Client: This site on a methyl-accepting chemotaxis protein from Crocosphaera mixes aspartates and lysines with exposed hydrophobic side chains, mostly on helices. How can an antibody Fv satisfy both charges and cover the greasy surface too?

The target sequence: MTQKMAQESESYRRTEDIKKVLQVADIFEETSQQMKKLKIEDEKLQEYQMGFADIYQGNADTTRQFVAALNDKDIDTAKLMQQQVQQLGKKEQEFGAKMKDYCQDN

The starting Fv, numbered sequentially along each chain: VH: QVQLQQSGPELVRPGASVKMSCKASGYKLTILAMHWVKQRPGQALEWIGMIVLNTGTTTLNQKFRGKATLNVDKSSNTAYMQLSSLTSEDSAVYYCARRGESYSYWGQGTTLTVSS VL: DIQMTQSPASLSASVGETVTITCRASENINNELTWYQQKQGKSPQLLVYNANNLGEGVPSRFSGSGSGTQFSLKINSLQPEDFGGYFCQHYYSTPLTFGGGTKLEVK

This is the structural model for those sequences.
């Protein structure tokens, strides 16, 4: 009885966590689309704009794949998706630093 | 139920390339990773790599870099593996497999014979 | 890469005997190890996952044990259908390496 109640409670919590994770993916995707719509005339800043848009879309896609892998207990895919999110985070940091340097020189 | 149907046996000459397929079908296709495994008689099984079917994201065993290329056709749920610069060492049965923590589904295997 | 050392490479036994096959990992893999059975000319079949959980439909005479770097597959009271190949695979990290395999033959 107690073990069944704990398993049902854990399943309930996991469902809520998945919904929140998917909401974050939706926010990443929406941010990517808004980034693409910004009117920027500087060609270098346009390059950074598109780079960030691609990174945010990548985070959305990768997060959705991670949830799908967890739902099917595909731990190999889940681990790969986690690595991919970390790589996208590193790219975001690199792009941010380059854009900051560019803006400070101009 | 998940089913993996692999392409038929191949007989090729050294130096050629071959492309084999693995079509996934069945009850649940929500997990899209496809693994590839090499089995030579009398030798240990070797994990070649994996590809996520809906994105094409791949991870290869370093031993097979330059030898194996993994691809996918998302619309047909079909994974492909190409082996290049074939030698007799490439003669083996090749399996595709789908796996998770508590399950595995294997194709029937594709026999590759590299003969001069 | 994590190496899996499986022993014995071959094993002869009679119906009704109990046998044990081992796999040793070169690094800690927690419990992330799968045991497979492979009959001659057939695709591998899952026996044990997470080191000690029986796969669906697997007879209770099979059992897995171990964690970290030492793992065992035990087959109690061998049946005629149990003869064939056995191997382990870890899934802790890529590459997902296999043990060298064990051929279980009738004595």
């Amino acid at each position: 009885m107690t073990q069944k109640m704990a398993q049902e409670s854990e399943s309930y919590r996991r469902t809520e966590d998945i919904k929140k994770v998917l909401q974050v993916a939706d926010i990443f995707e929406e941010t990517s689309q808004q980034m693409k719509k910004l009117k920027i005339e500087d060609e270098k800043l346009q390059e950074y704009q598109m780079g960030f848009a691609d990174i945010y879309q990548g985070n959305a896609d990768t997060t959705r794949q991670f949830v799908a892998a967890l739902n099917d207990k595909d731990i190999d895919t889940a681990k790969l998706m986690q690595q991919q999110v970390q790589q996208l985070g590193k790219k975001e940091q690199e792009f941010g630093a380059k854009m900051k340097d560019y803006c400070q020189d101009n | 139920q998940v089913q993996l149907q692999q392409s038929g046996p191949e007989l090729v000459r050294p130096g050629a390339s071959v492309k084999m397929s693995c079509k996934a079908s069945g009850y649940k296709l929500t997990i899209l990773a496809m693994h590839w495994v090499k089995q030579r008689p009398g030798q240990a099984l070797e994990w070649i790599g994996m590809i996520v079917l809906n994105t094409g994201t791949t991870t290869l065993n370093q031993k097979f870099r330059g030898k194996a290329t993994l691809n996918v056709d998302k619309s047909s749920n079909t994974a492909y593996m190409q082996l290049s610069s074939l030698t007799s060492e490439d003669s083996a049965v090749y399996y595709c497999a789908r796996r998770g923590e508590s399950y595995s589904y294997w194709g029937q295997g594709t026999t590759l014979t590299v003969s001069s | 890469d994590i190496q899996m050392t499986q022993s014995p490479a071959s094993l002869s036994a009679s119906v009704g005997e109990t046998v044990t096959i081992t796999c040793r990992a070169s690094e800690n893999i927690n419990n992330e190890l799968t045991w497979y059975q492979q009959k001659q000319g057939k695709s591998p079949q899952l026996l044990v996952y997470n080191a000690n959980n029986l796969g669906e439909g697997v007879p209770s005479r099979f059992s897995g044990s171990g964690s970290g770097t030492q793992f065992s597959l035990k087959i109690n009271s061998l049946q005629p259908e149990d003869f064939g190949g056995y191997f382990c695979q870890h899934y802790y990290s890529t590459p997902l390496t296999f043990g060298g395999g064990t051929k279980l033959e009738v004595k």

Consultant: Any charge it covers loses water and needs a well-placed partner in return. Bear in mind that every structure and outcome here is computed, and none is measured.

Client: The opening round puts tyrosine in place of VH His35. What happens?

Consultant: Predicted binding is much weaker. The histidine, in CDR-H1, rests against the target's Asp76 and hydrogen bonds to it. With tyrosine, no reliable pose emerges, perhaps because the longer side chain cannot fit.

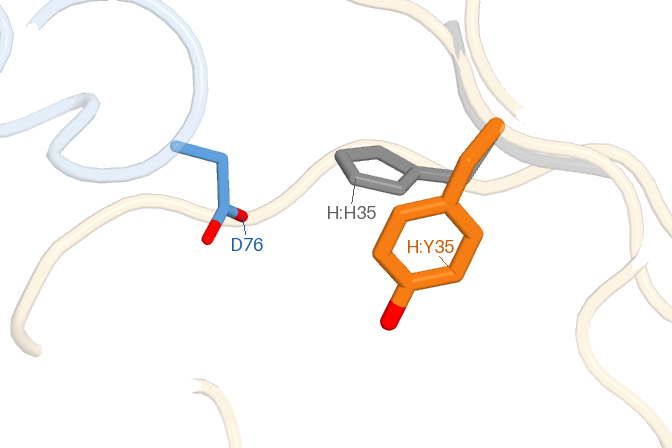
Tyrosine in place of VH His35, overlaid on the earlier pose near Asp76, with the old side chain gray, the new one orange and the target blue. Each close-up shows one of several predicted models, with close polar atoms joined by dashes; only those that persist from model to model count as bonds in the text.

Client: And histidine in place of VH Arg98?

Consultant: That is predicted to be helpful, and it enters the parent sequence, our best design so far. In CDR-H3, a salt bridge to the target's Asp72 becomes a hydrogen bond. A compact ring may suit this spot better than a long charged chain.

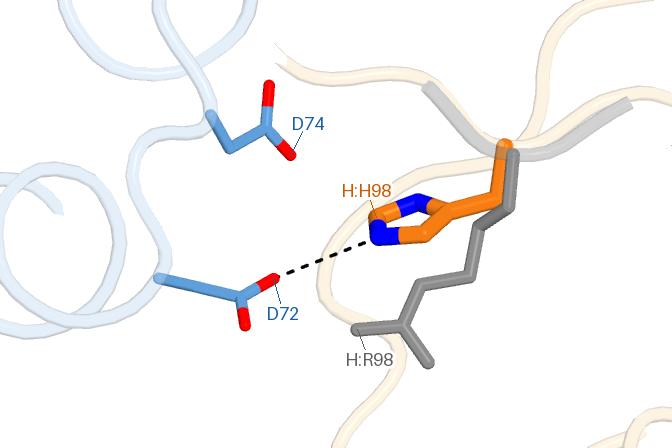
Histidine in place of VH Arg98, with target Asp72 and Asp74.

Client: What about leucine in place of VH Arg99?

Consultant: The modelled interaction gets far weaker. This arginine forms a salt bridge with the target's Asp76. Leucine offers a carboxylate no partner, which probably explains why the complex has no dependable pose.

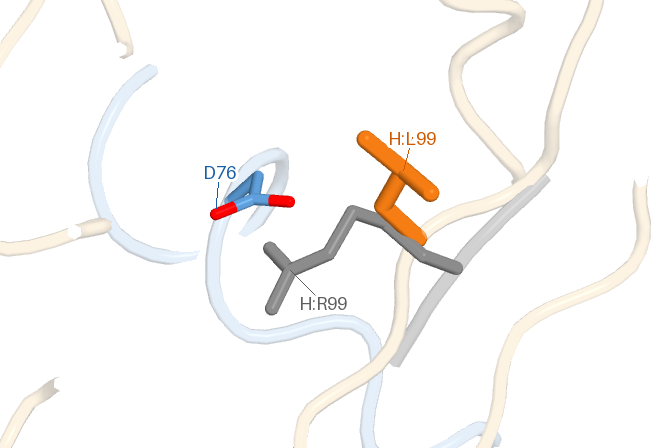
Leucine in place of VH Arg99, overlaid on the earlier pose near target Asp76.

Client: How does threonine in place of VH Leu32 fare?

Consultant: It is superior by the score and joins His98 in the parent sequence. Leucine lies against the target's Ala68 and Ala69. Threonine keeps Ala68 and hydrogen bonds to Asp72 and Asp74, while VH Val52 gains contact with target Thr77. A small hydroxyl-bearing residue seems well matched to this acidic patch.

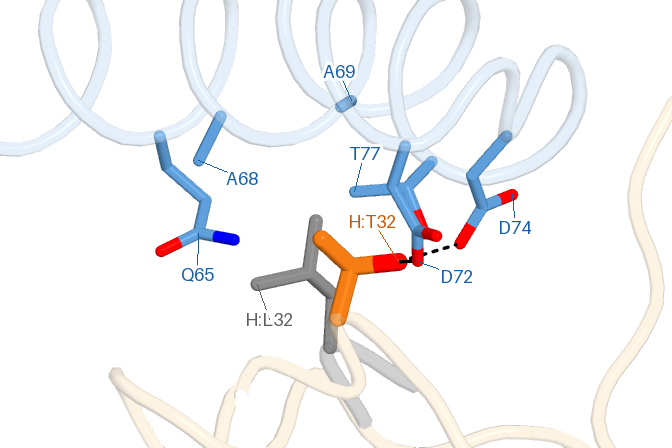
Threonine in place of VH Leu32, with target Ala68, Ala69, Asp72 and Asp74.

Client: Suppose we take aspartate in place of VH Glu101.

Consultant: Predicted binding is about the same, so glutamate stays. Its backbone hydrogen bonds to the backbone of the target's Lys73, whereas aspartate only grazes Lys73 and Ile75. That bond appears dispensable.

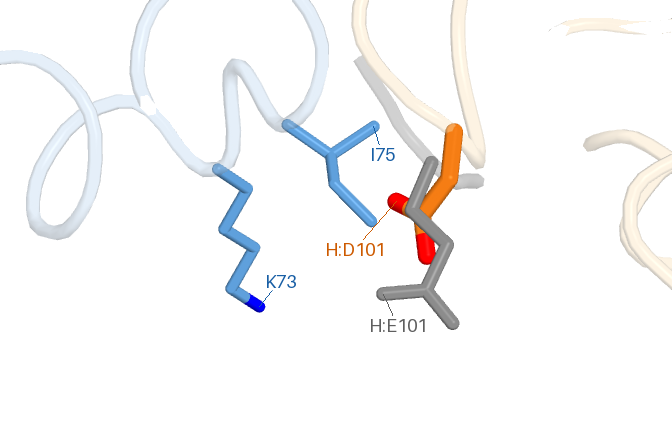
Aspartate in place of VH Glu101, with target Lys73 and Ile75.

Client: What does tryptophan in place of VH Thr59 do?

Consultant: It is predicted to be harmful. Threonine, in CDR-H2, just brushes the target's Leu80. Tryptophan covers Leu80 and Met81, and VH Met50 reaches Leu80 too. But VH Val52 leaves target Thr77, and VH Asn54 loses its hydrogen bond to Gln65. The bulky ring may shift the loop.

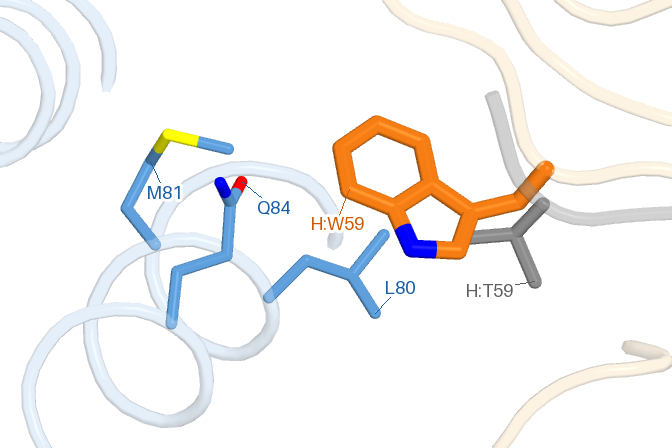
Tryptophan in place of VH Thr59, with target Leu80 and Met81.

Client: And methionine in place of VH Val52?

Consultant: That is far inferior by the score. Valine nestles against the target's Gln65 and Thr77, while methionine yields no trustworthy pose. I infer that the space suits a short side chain.

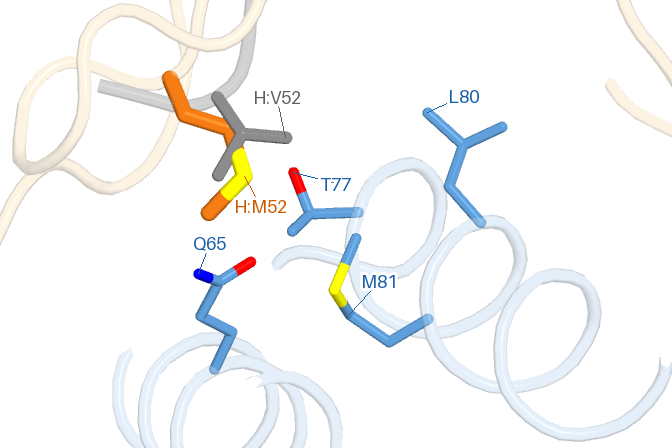
Methionine in place of VH Val52, with target Gln65 and Thr77.

Client: What comes of serine in place of VH Tyr103?

Consultant: Much weaker predicted binding. Tyrosine hydrogen bonds to both the side chain and backbone of the target's Asp72 and leans on Lys73. Serine makes no lasting contact, presumably because its hydroxyl falls short.

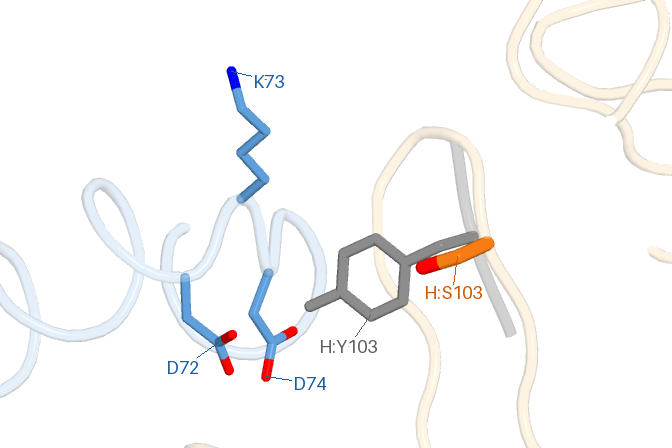
Serine in place of VH Tyr103, with target Asp72 and Lys73.

Client: How about leucine in place of VH His98?

Consultant: The modelled interaction gets much weaker. Leucine cannot hydrogen bond to the target's Asp72 and finds no stable contact. CDR-H1 also rearranges: VH Thr32 loses Ala68 and Asp72, and new contacts from VH Leu29, Thr30 and Ile31 evidently do not compensate.

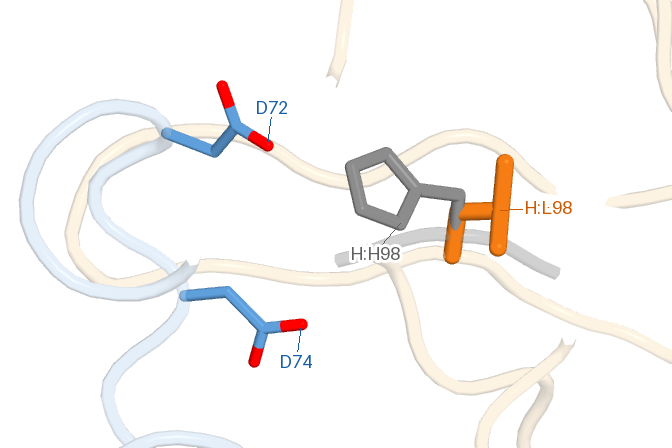
Leucine in place of VH His98, with target Asp72 and Asp74.

Client: And tyrosine in place of VH His98?

Consultant: It is predicted to be very harmful. Tyrosine keeps the hydrogen bond to the target's Asp72, but VH Thr32 and Tyr103 each lose one to that residue, and Thr32 slips off Asp74. The larger ring may crowd its neighbours.

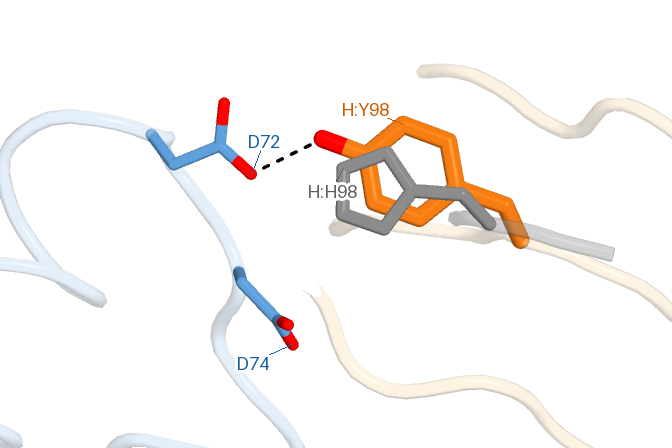
Tyrosine in place of VH His98, with target Asp72 and Asp74.

Client: In the next round, what does methionine in place of VL Glu32 do?

Consultant: Predicted binding is far weaker. This CDR-L1 glutamate forms a salt bridge with the target's Lys79, whereas methionine only skims Lys79 and Ile75. VH Thr32 also loses contact with Asp74. The missing charge pair is the likely cause.

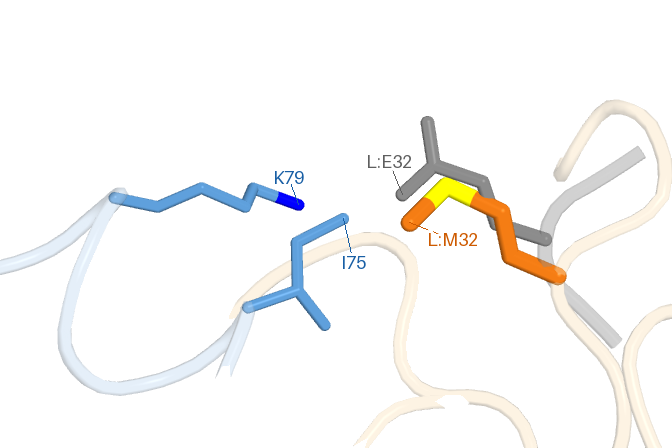
Methionine in place of VL Glu32, with target Ile75 and Lys79.

Client: What about asparagine in place of VH His98?

Consultant: It is inferior by the score. Though polar, asparagine holds no steady contact with the target. VH Tyr103 settles against Asp72, but VH His35 loses its bond to Asp76. Of the residues tried here, histidine seems best sized to reach Asp72 without disturbing its neighbours.

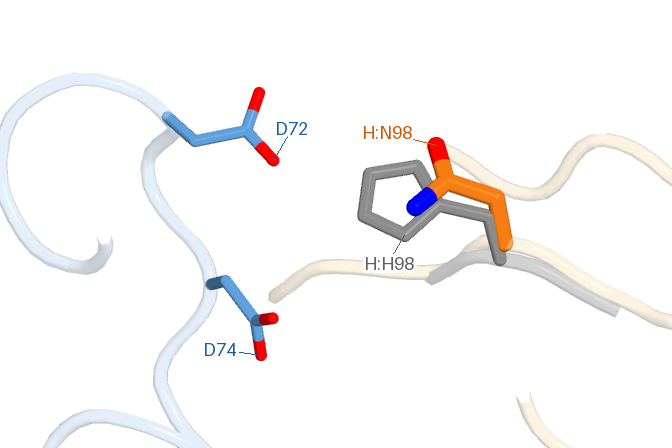
Asparagine in place of VH His98, with target Asp72 and Asp74.

Client: And phenylalanine in place of VL Tyr91?

Consultant: The modelled interaction gets far weaker. Both residues, in CDR-L3, touch the target's Ile75 and bond to Lys79 through their backbone, so the local contacts do not explain it. Farther away, VH Thr57 gains contacts, while VH Thr32, His35 and Tyr103 lose some. The hydroxyl might help position the binder.

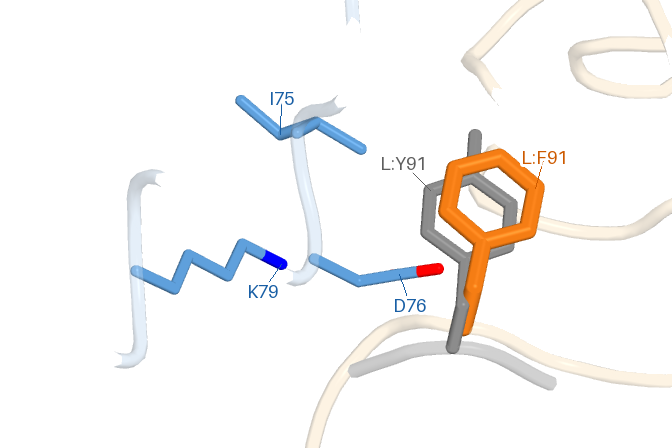
Phenylalanine in place of VL Tyr91, with target Ile75 and Lys79.

Client: How does histidine in place of VH Asn54 compare?

Consultant: It is predicted to be harmless, but without a gain asparagine stays. A hydrogen bond to the target's Gln65 gives way to packing against it, apparently an even trade.

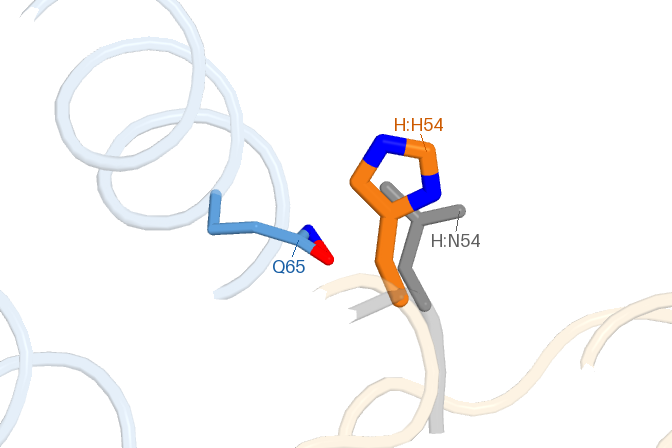
Histidine in place of VH Asn54, with target Gln65.

Client: What happens with histidine in place of VH Arg99?

Consultant: Predicted binding is much weaker. The salt bridge to the target's Asp76 goes and, as with leucine, no convincing pose remains. Histidine is shorter and mostly neutral, suggesting this position needs arginine's reach, its charge, or both.

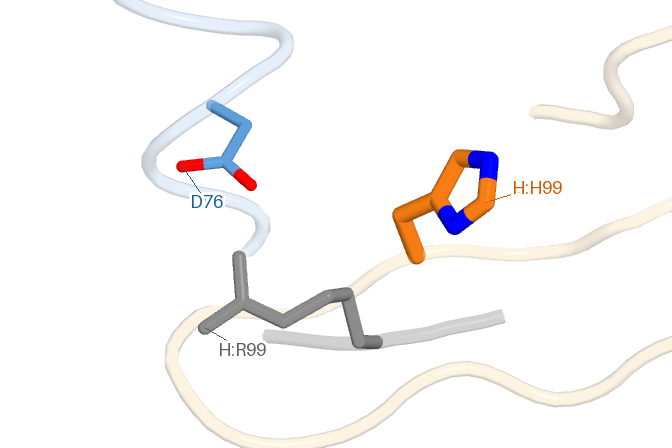
Histidine in place of VH Arg99, with target Asp76.

Client: And isoleucine in place of VH Thr55?

Consultant: The modelled interaction gets stronger, and the parent sequence takes up this replacement. Threonine hardly meets the target's Gln65, while isoleucine presses against Gln65 and Met81. VH Thr57 also gains contact with Met81 and a hydrogen bond to Gln84. A modestly larger hydrophobic group plausibly fills space beside the methionine.

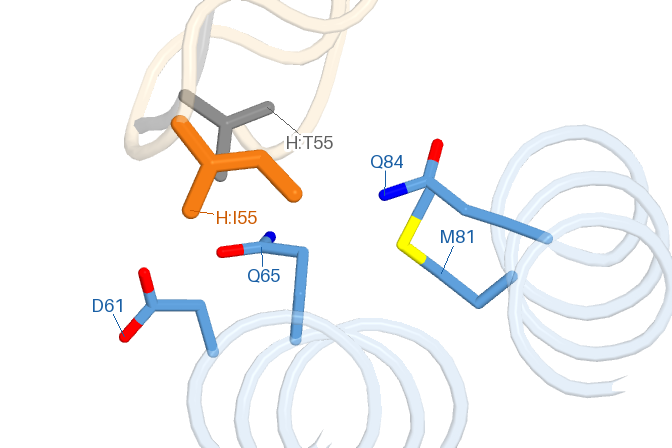
Isoleucine in place of VH Thr55, with target Gln65, Met81 and Gln84.

Client: What about glutamate in place of VH His35?

Consultant: That is far inferior by the score. A hydrogen bond partner for the target's Asp76 becomes a nearby negative charge, which probably repels it. VH Thr32 also loses contact with Asp74, though VH Asn54 gains packing against Gln65.

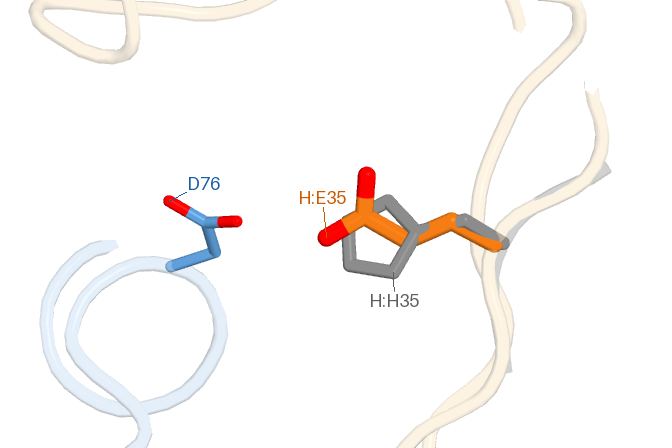
Glutamate in place of VH His35, with target Asp76.

Client: And leucine in place of VL Tyr92?

Consultant: Predicted binding is essentially unchanged, and tyrosine stays. The hydrogen bond to the target's Lys79 comes from the backbone, so leucine preserves it. VH His35 loses its bond to Asp76 without evident cost, so that bond alone may not explain the value of His35.

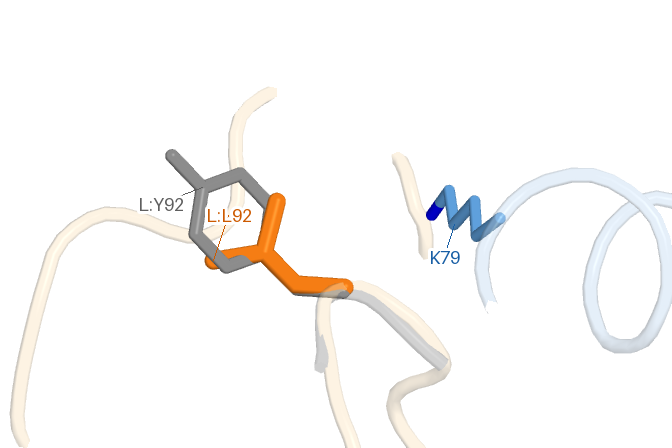
Leucine in place of VL Tyr92, with target Lys79.

Client: Which design comes out best overall?

Consultant: The one carrying VH Thr32, Ile55 and His98. It is far superior to the start by the score, and its interface is predicted with confidence.

Its sequence: VH: QVQLQQSGPELVRPGASVKMSCKASGYKLTITAMHWVKQRPGQALEWIGMIVLNIGTTTLNQKFRGKATLNVDKSSNTAYMQLSSLTSEDSAVYYCAHRGESYSYWGQGTTLTVSS VL: DIQMTQSPASLSASVGETVTITCRASENINNELTWYQQKQGKSPQLLVYNANNLGEGVPSRFSGSGSGTQFSLKINSLQPEDFGGYFCQHYYSTPLTFGGGTKLEVK

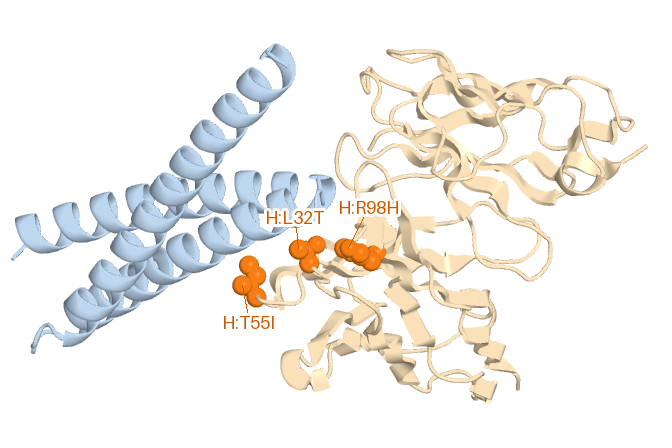
The whole final complex, with the target pale blue, the binder pale orange and the changed side chains as orange spheres.

Client: So what does this target want from a binder?

Consultant: The predictions favor well-fitted polar partners for its charges: VH Thr32, His98 and Tyr103 around Asp72, with Thr32 also serving Asp74; VH His35 and positive Arg99 at Asp76; and negative VL Glu32 at Lys79. They also favor tyrosine at VL 91 and moderately sized hydrophobic residues in CDR-H2, with Val52 against Thr77 and Ile55 against Met81. VH 54, VH 101 and VL 92 tolerate the replacements tried.

They argue against removing the salt bridges to Asp76 and Lys79, placing an acid beside Asp76, shortening VH Tyr103, or adding the bulk of tyrosine at VH 35 or 98, methionine at VH 52 or tryptophan at VH 59.